# A minibinder against a TetR family regulator

The starting design is a 65-residue minibinder that rests two helices against a TetR family transcriptional regulator from Rhizorhabdus. All structures and binding outcomes described here come from prediction, and none has been measured in an assay.

Target sequence: MGTKFDIPRLKLRERTGVYATGRARILQILETAFDIVMTKGYAALSLREIARACEIRVGAVSYYYRTKEDLIRDLLESAVAPYKDFAEDVERNEAIPPEQKFRIMVEMVLEDIRTEKTTKFYPELWALSNHDPFVSNLLDQTYSAQRSVFQRIIRSINPALSEETARDLALYVSSSLEGMTLFVGYERSQADKFDRMNRLAVDNLLDVVRRATDAVFDGADR

Starting binder sequence: MLSKEEKKERLEEASEDLGRAQLRFHDRMSELFGFSEEDSERLQDFLLRVGEDIYEAFLKRIEEE

The predicted pose of the binder on its target:
Amino acid sequence: MGTKFDIPRLKLRERTGVYATGRARILQILETAFDIVMTKGYAALSLREIARACEIRVGAVSYYYRTKEDLIRDLLESAVAPYKDFAEDVERNEAIPPEQKFRIMVEMVLEDIRTEKTTKFYPELWALSNHDPFVSNLLDQTYSAQRSVFQRIIRSINPALSEETARDLALYVSSSLEGMTLFVGYERSQADKFDRMNRLAVDNLLDVVRRATDAVFDGADR
Amino acid sequence: MLSKEEKKERLEEASEDLGRAQLRFHDRMSELFGFSEEDSERLQDFLLRVGEDIYEAFLKRIEEE
């Protein structure tokens, strides 16, 4: 099932040296690693398991990736690259009004949440981050880049907001969207309600951003 | 006295180490001679084939024991 945004599962980053000449092999390795994580979990991932699944010797894998950590870093960056490219294209398009940029970005994230990739791959990394500082830092960096795009669009919609308030609203937006993965993501128990959740989320999150002041996070007794 | 399975494990460890060493060699030669993309492709193909041939030779030896 394609998404309405036609975003590929993986996109290799620009590479130099050995890694540039090995693009086809690297893509094979990363696609295989991706499938292992989705079907068997992160714990099953190893250079040897990738080699076995690719039907190549492990030395052909370790030629490009010294460690599992190097591999998972490249895999995560390759998995998020298509979304970063899409987000940059939307953000820089002067023909799109800021509120419509926001709607497009929220809808893109929600469509991503309904994919097998986001529902099966990322939760493995989320769970691992609870006791692996390397994975935790990698995910933090990845999600921080995504929130920066929302932050800039929010400031375009509502220029009166301080940078800190816009940053915290971007965090709220991202938190609200990512939380849906658990319930309405690919093959989750409530997946058939995705369209209902999508419509409500887009309208409500835009309303919050549009109407917010720097007092938006104040409690009921403000 | 290693079993076939233990010998295969040692071969996997050695193959993994060789891959890393081949990368280091490639990087150093590329820096030393200023490899073009064509030069890099040629050395990569050679190193990976050599690694494969070595691995297969010892795997065959283990299987024939």

On the binder's first helix, Glu9 and Glu16 form salt bridges with target Arg48, while Ser15 and Arg20 hydrogen-bond to the backbone of target Gly59 and Arg66, respectively. Binder Gln22, Leu23 and His26 gather around target Tyr63. The second helix meets that tyrosine through Gln44 and Leu48, and also reaches target Thr21, Arg57 and Tyr64.

Each round makes one substitution in the parent, the best design up to that point, and is judged against it.

## Target Tyr63 and the edge near Thr21

The first round puts threonine in place of binder Leu48, and computed binding goes down sharply. The leucine packs against target Tyr63, and its backbone hydrogen-bonds to target Arg57. The variant cannot be placed with confidence, so its contacts are unknown. Threonine is shorter, more polar and less suited to a helix, so it probably covers the aromatic ring poorly.

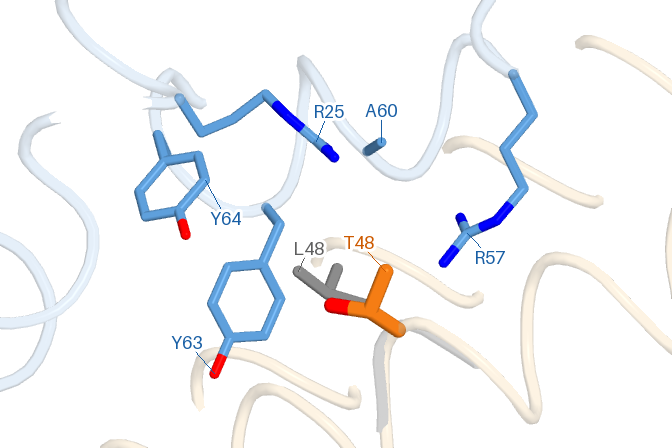
Threonine (new, orange) in place of binder Leu48 (old, gray), with the variant laid onto the parent's pose near target Arg57, Tyr63 and Tyr64 (blue). Here and below, any dashes link polar atoms that lie close in one sampled model; the text goes by what most predictions agree on, which may be fewer bonds.

With arginine in place of binder Glu37, the design ranks about the same. Glutamate lies against target Thr21, whereas arginine only grazes Ala20 and Thr21, and binder Gln44 gains a hydrogen bond to Thr21. Since reversing the charge matters so little, this position apparently has no need of an acid. The parent is retained.

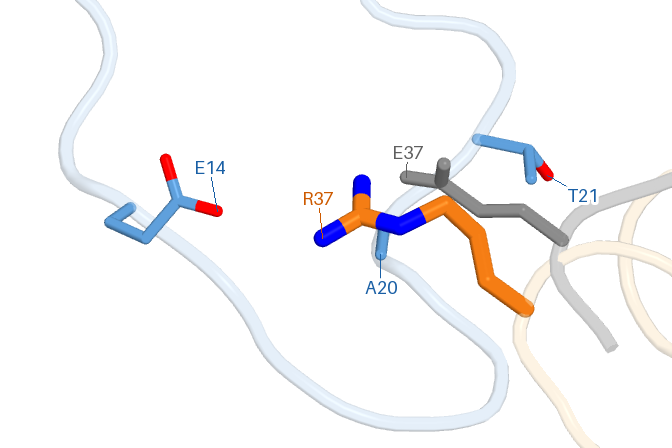
Arginine in place of binder Glu37, with target Glu14, Ala20 and Thr21.

Aspartate in place of binder Glu37 is disfavored by the calculation, and no reliable pose emerges. It keeps the charge but is one carbon shorter and less favorable in a helix. Losing the contact with target Thr21 is unlikely to be the whole reason, because arginine gives up most of that contact at no cost.

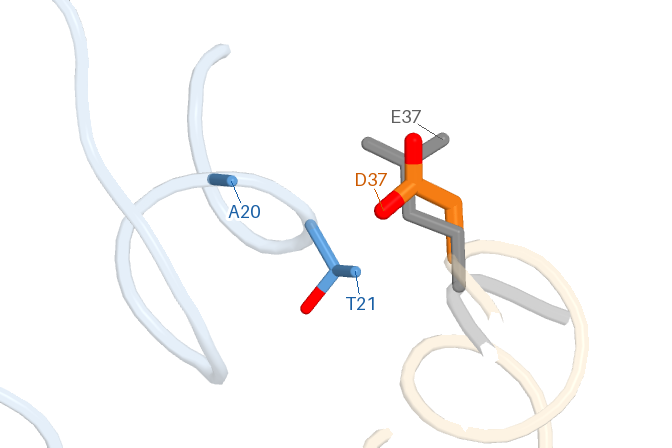
Aspartate in place of binder Glu37, with target Ala20 and Thr21.

Glutamine in place of binder Glu37 leaves computed binding essentially level. The amide just brushes target Ala20 instead of resting on Thr21, and binder Glu12 stops packing against target Arg48. Neither contact seems essential, and the starting design remains the parent.

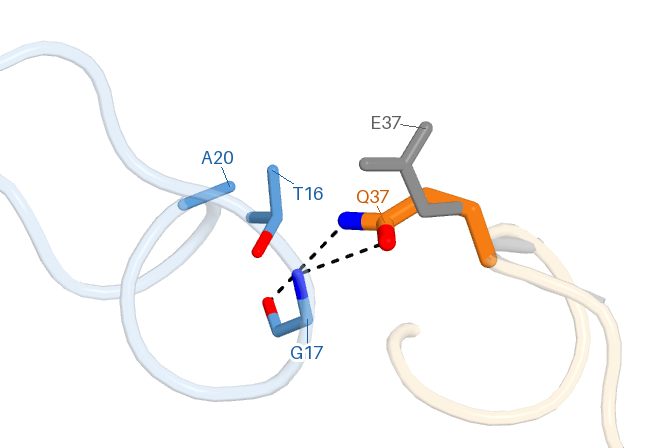
Glutamine in place of binder Glu37, with the old binder laid onto the new pose near target Thr16, Gly17 and Ala20.

The next round, phenylalanine in place of binder His26, is predicted to weaken binding. Histidine packs against target Val18 and hydrogen-bonds to Tyr63. Phenylalanine offers a ring but no atom able to make that bond, which may account for the loss, although the variant's pose is too uncertain to confirm it.

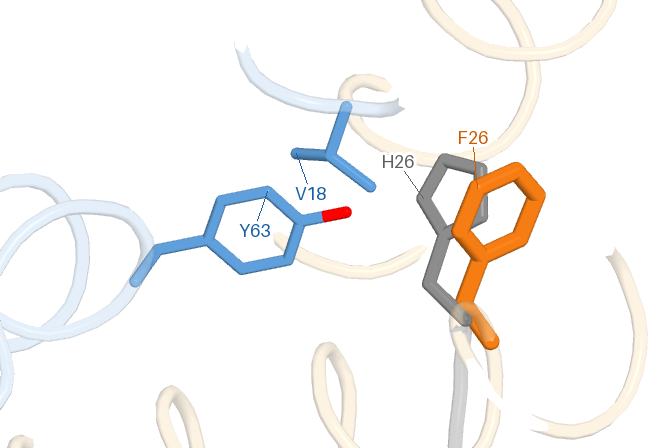
Phenylalanine in place of binder His26, with the variant laid onto the parent's pose near target Val18 and Tyr63.

With tyrosine in place of binder Glu37, the design ranks far lower and has no dependable pose. Long, flexible arginine and glutamine are both tolerated here, so a bulky, rigid ring may fit poorly beside target Thr21. The substitution is dropped.

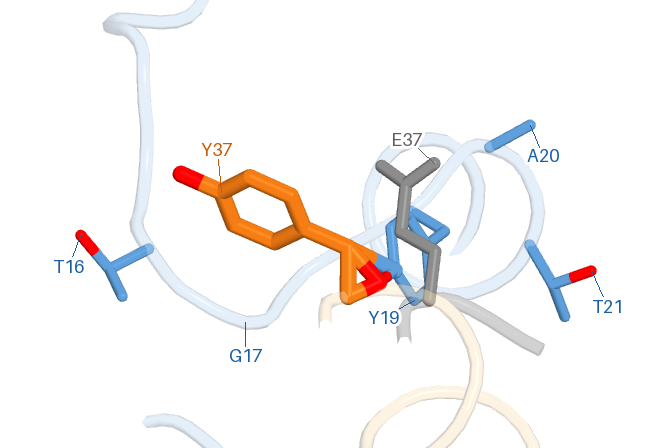
Tyrosine in place of binder Glu37, with target Thr16, Gly17, Tyr19, Ala20 and Thr21.

## Target Arg57 and Arg48

Asparagine in place of binder Glu52 is favored by the calculation, and this variant becomes the parent. Both side chains make only glancing contact with target Arg57. Binder Gln44 gains a hydrogen bond to target Thr21, but that bond also appears with arginine at position 37 and brings no benefit there. The contacts therefore leave the gain unexplained.

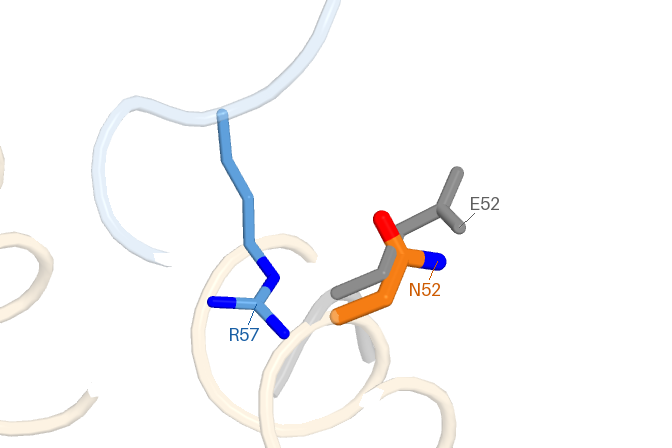
Asparagine in place of binder Glu52, with target Arg57.

On this parent, methionine in place of binder Glu12 makes little difference to the ranking and is not kept. Methionine packs against target Arg48 as glutamate does, which suggests that a neutral chain can serve here. Elsewhere, binder Arg20 gains packing against target Ser62 but also comes close to the like charge of target Arg66, effects that may cancel.

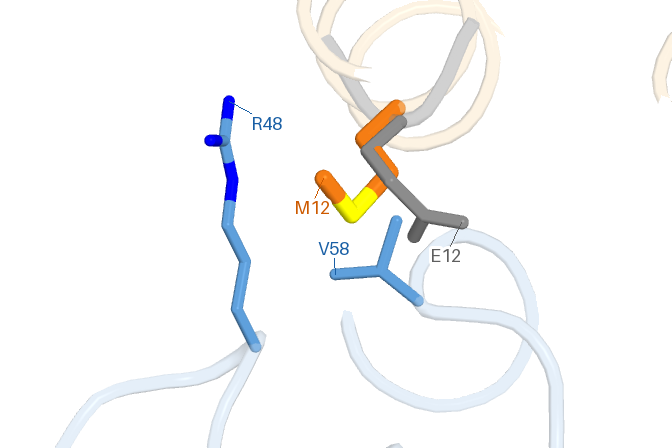
Methionine in place of binder Glu12, with target Arg48 and Val58.

Arginine in place of binder Glu12 is strongly disfavored by the calculation. The packing against target Arg48 gives way to a complex with no trustworthy pose. Because both an acidic and a neutral side chain are accepted, repulsion between the new arginine and target Arg48 is the likely cause.

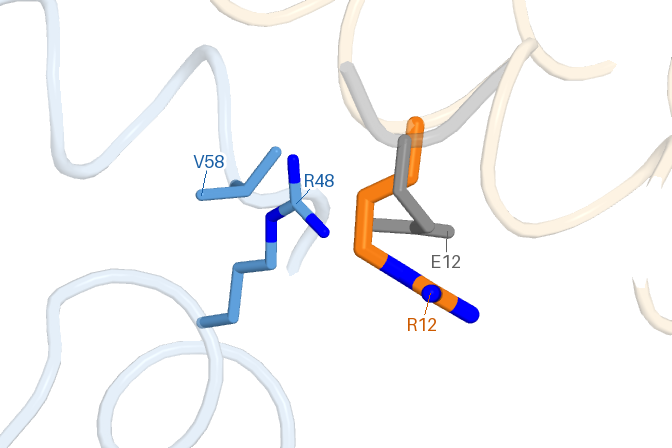
Arginine in place of binder Glu12, with the variant laid onto the parent's pose near target Arg48 and Val58.

With aspartate in place of binder Ser15, computed binding goes up. Serine hydrogen-bonds to the backbone of target Gly59. Aspartate keeps that interaction, extends it to the backbone of Val58, packs against Arg57 and Val58, and forms a salt bridge with Arg57. A short carboxylate appears well matched to a spot where backbone amides lie beside a positive charge. Binder Glu9 loses its salt bridge with target Arg48, evidently an affordable loss. Asp15 joins Asn52 in the parent.

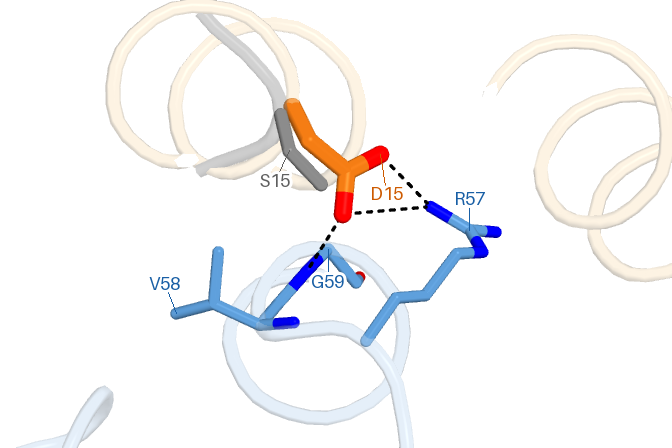
Aspartate in place of binder Ser15, with target Arg57, Val58 and Gly59.

## Around target Tyr63

Tyrosine in place of binder Leu47 ranks about level with the parent, which stays unchanged. The leucine packs against target Tyr63, while the larger tyrosine merely skims Arg57 and Tyr63, and binder Arg20 picks up packing against target Ser62. Close contact from position 47 thus seems dispensable.

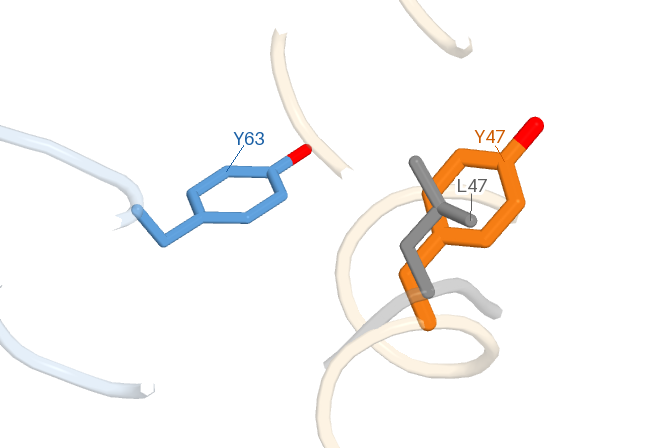
Tyrosine in place of binder Leu47, with target Tyr63.

Arginine in place of binder Leu23 is predicted to strengthen binding. In the parent, leucine offers only packing against target Tyr63. Arginine preserves that packing and adds a hydrogen bond to the tyrosine's backbone, so its long stalk and polar tip plausibly both contribute. Binder Gln22 also gains a hydrogen bond to target Arg57, which may share in the effect, while binder Leu47 no longer packs against Tyr63. Arg23 is carried forward with Asp15 and Asn52.

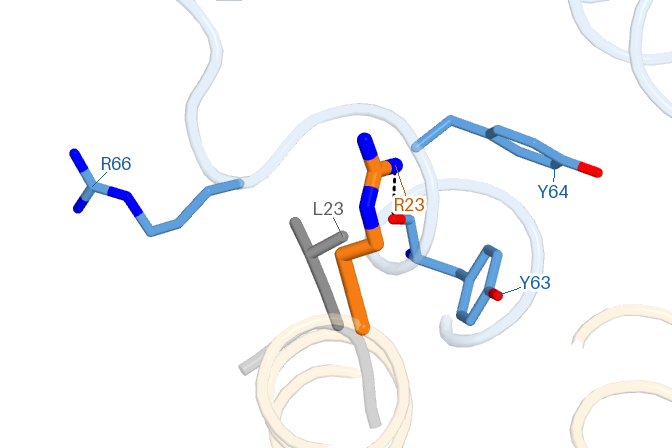
Arginine in place of binder Leu23, with target Tyr63, Tyr64 and Arg66.

## The margins at target Thr21 and Arg66

Aspartate in place of binder Glu41 leaves the ranking much as it is and is not adopted. Glutamate lightly touches target Thr21, and aspartate is just as loosely associated with Tyr19, Ala20 and Thr21. With the charge preserved and no firm contact at stake, length seems to matter little.

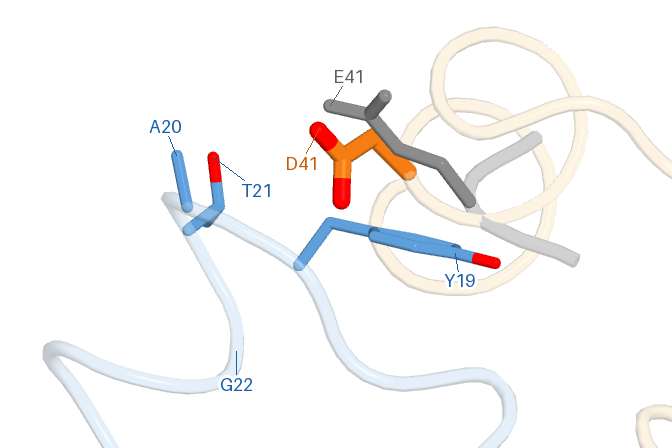
Aspartate in place of binder Glu41, with target Tyr19, Ala20, Thr21 and Gly22.

Aspartate in place of binder Glu37, now made in the current parent, has no appreciable effect on computed binding and is set aside. Glu37 by this stage has no consistent contact with the target, and aspartate only brushes Gly17 and Thr21. The same substitution is disfavored in the starting design, so its cost depends on context, perhaps because the binder is now better anchored elsewhere.

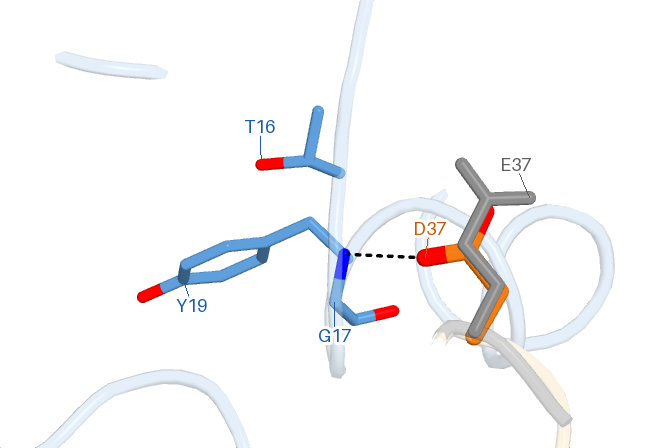
Aspartate in place of binder Glu37, with target Thr16, Gly17 and Tyr19.

With isoleucine in place of binder Arg20, the design ranks neither clearly better nor worse. Isoleucine still packs against target Arg66 but cannot make arginine's hydrogen bond to its backbone. Binder Asn52 gains a hydrogen bond to target Arg57, and binder Glu12 loses a salt bridge with target Arg52. These changes may offset one another, and the parent stands.

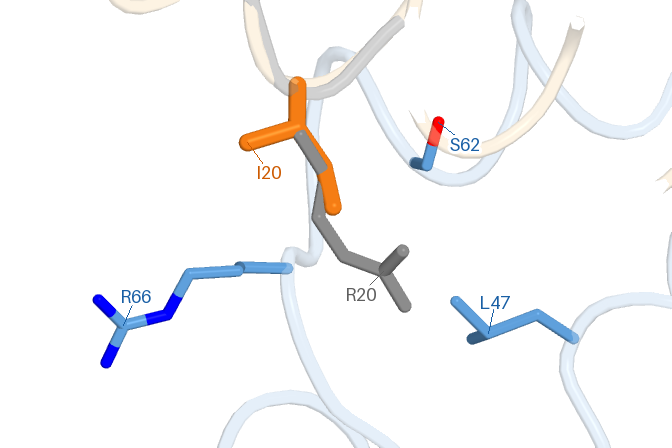
Isoleucine in place of binder Arg20, with target Leu47, Ser62 and Arg66.

## The assembled interface

The best design carries aspartate in place of Ser15, arginine in place of Leu23 and asparagine in place of Glu52. It ranks far higher than the starting design, and its interface is predicted with confidence.

Final binder sequence: MLSKEEKKERLEEADEDLGRAQRRFHDRMSELFGFSEEDSERLQDFLLRVGNDIYEAFLKRIEEE

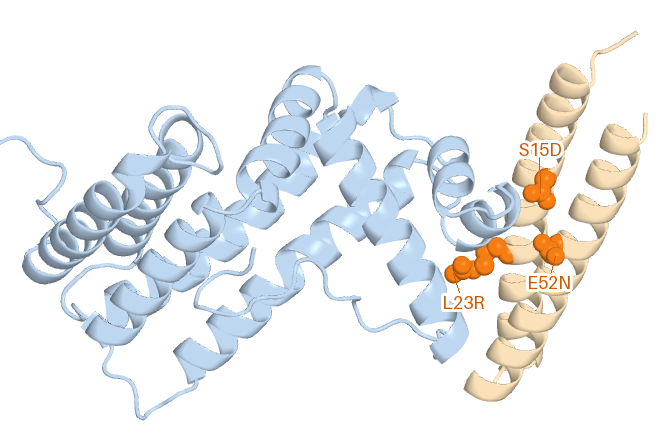
The final complex, with the target in pale blue, the binder in pale orange and the side chains that differ from the start as orange spheres.

## What the target asks of a binder

The predictions favor acidic side chains on the first helix, facing the target's arginines. Binder Asp15 pairs with target Arg57 while bonding to the backbone of Val58 and Gly59. Binder Glu16 pairs with target Arg48, and Glu12 with target Arg52, although position 12 also accepts methionine.

Around target Tyr63, they favor packing combined with hydrogen bonds: arginine at binder position 23, histidine at 26 and leucine at 48. Binder Gln22, Gln44 and Tyr55 complete the contacts with target Arg57, Tyr63 and Tyr64, but their importance is untested. Asparagine is preferred to glutamate at binder position 52, for reasons that remain unclear, and positions 20, 41 and 47 each tolerate the alternative tried.

The calculation argues against a positive charge at binder position 12, threonine at 48, phenylalanine at 26 and tyrosine at 37. At that last position, flexible polar side chains look safest, while aspartate is tolerated only in the later parent.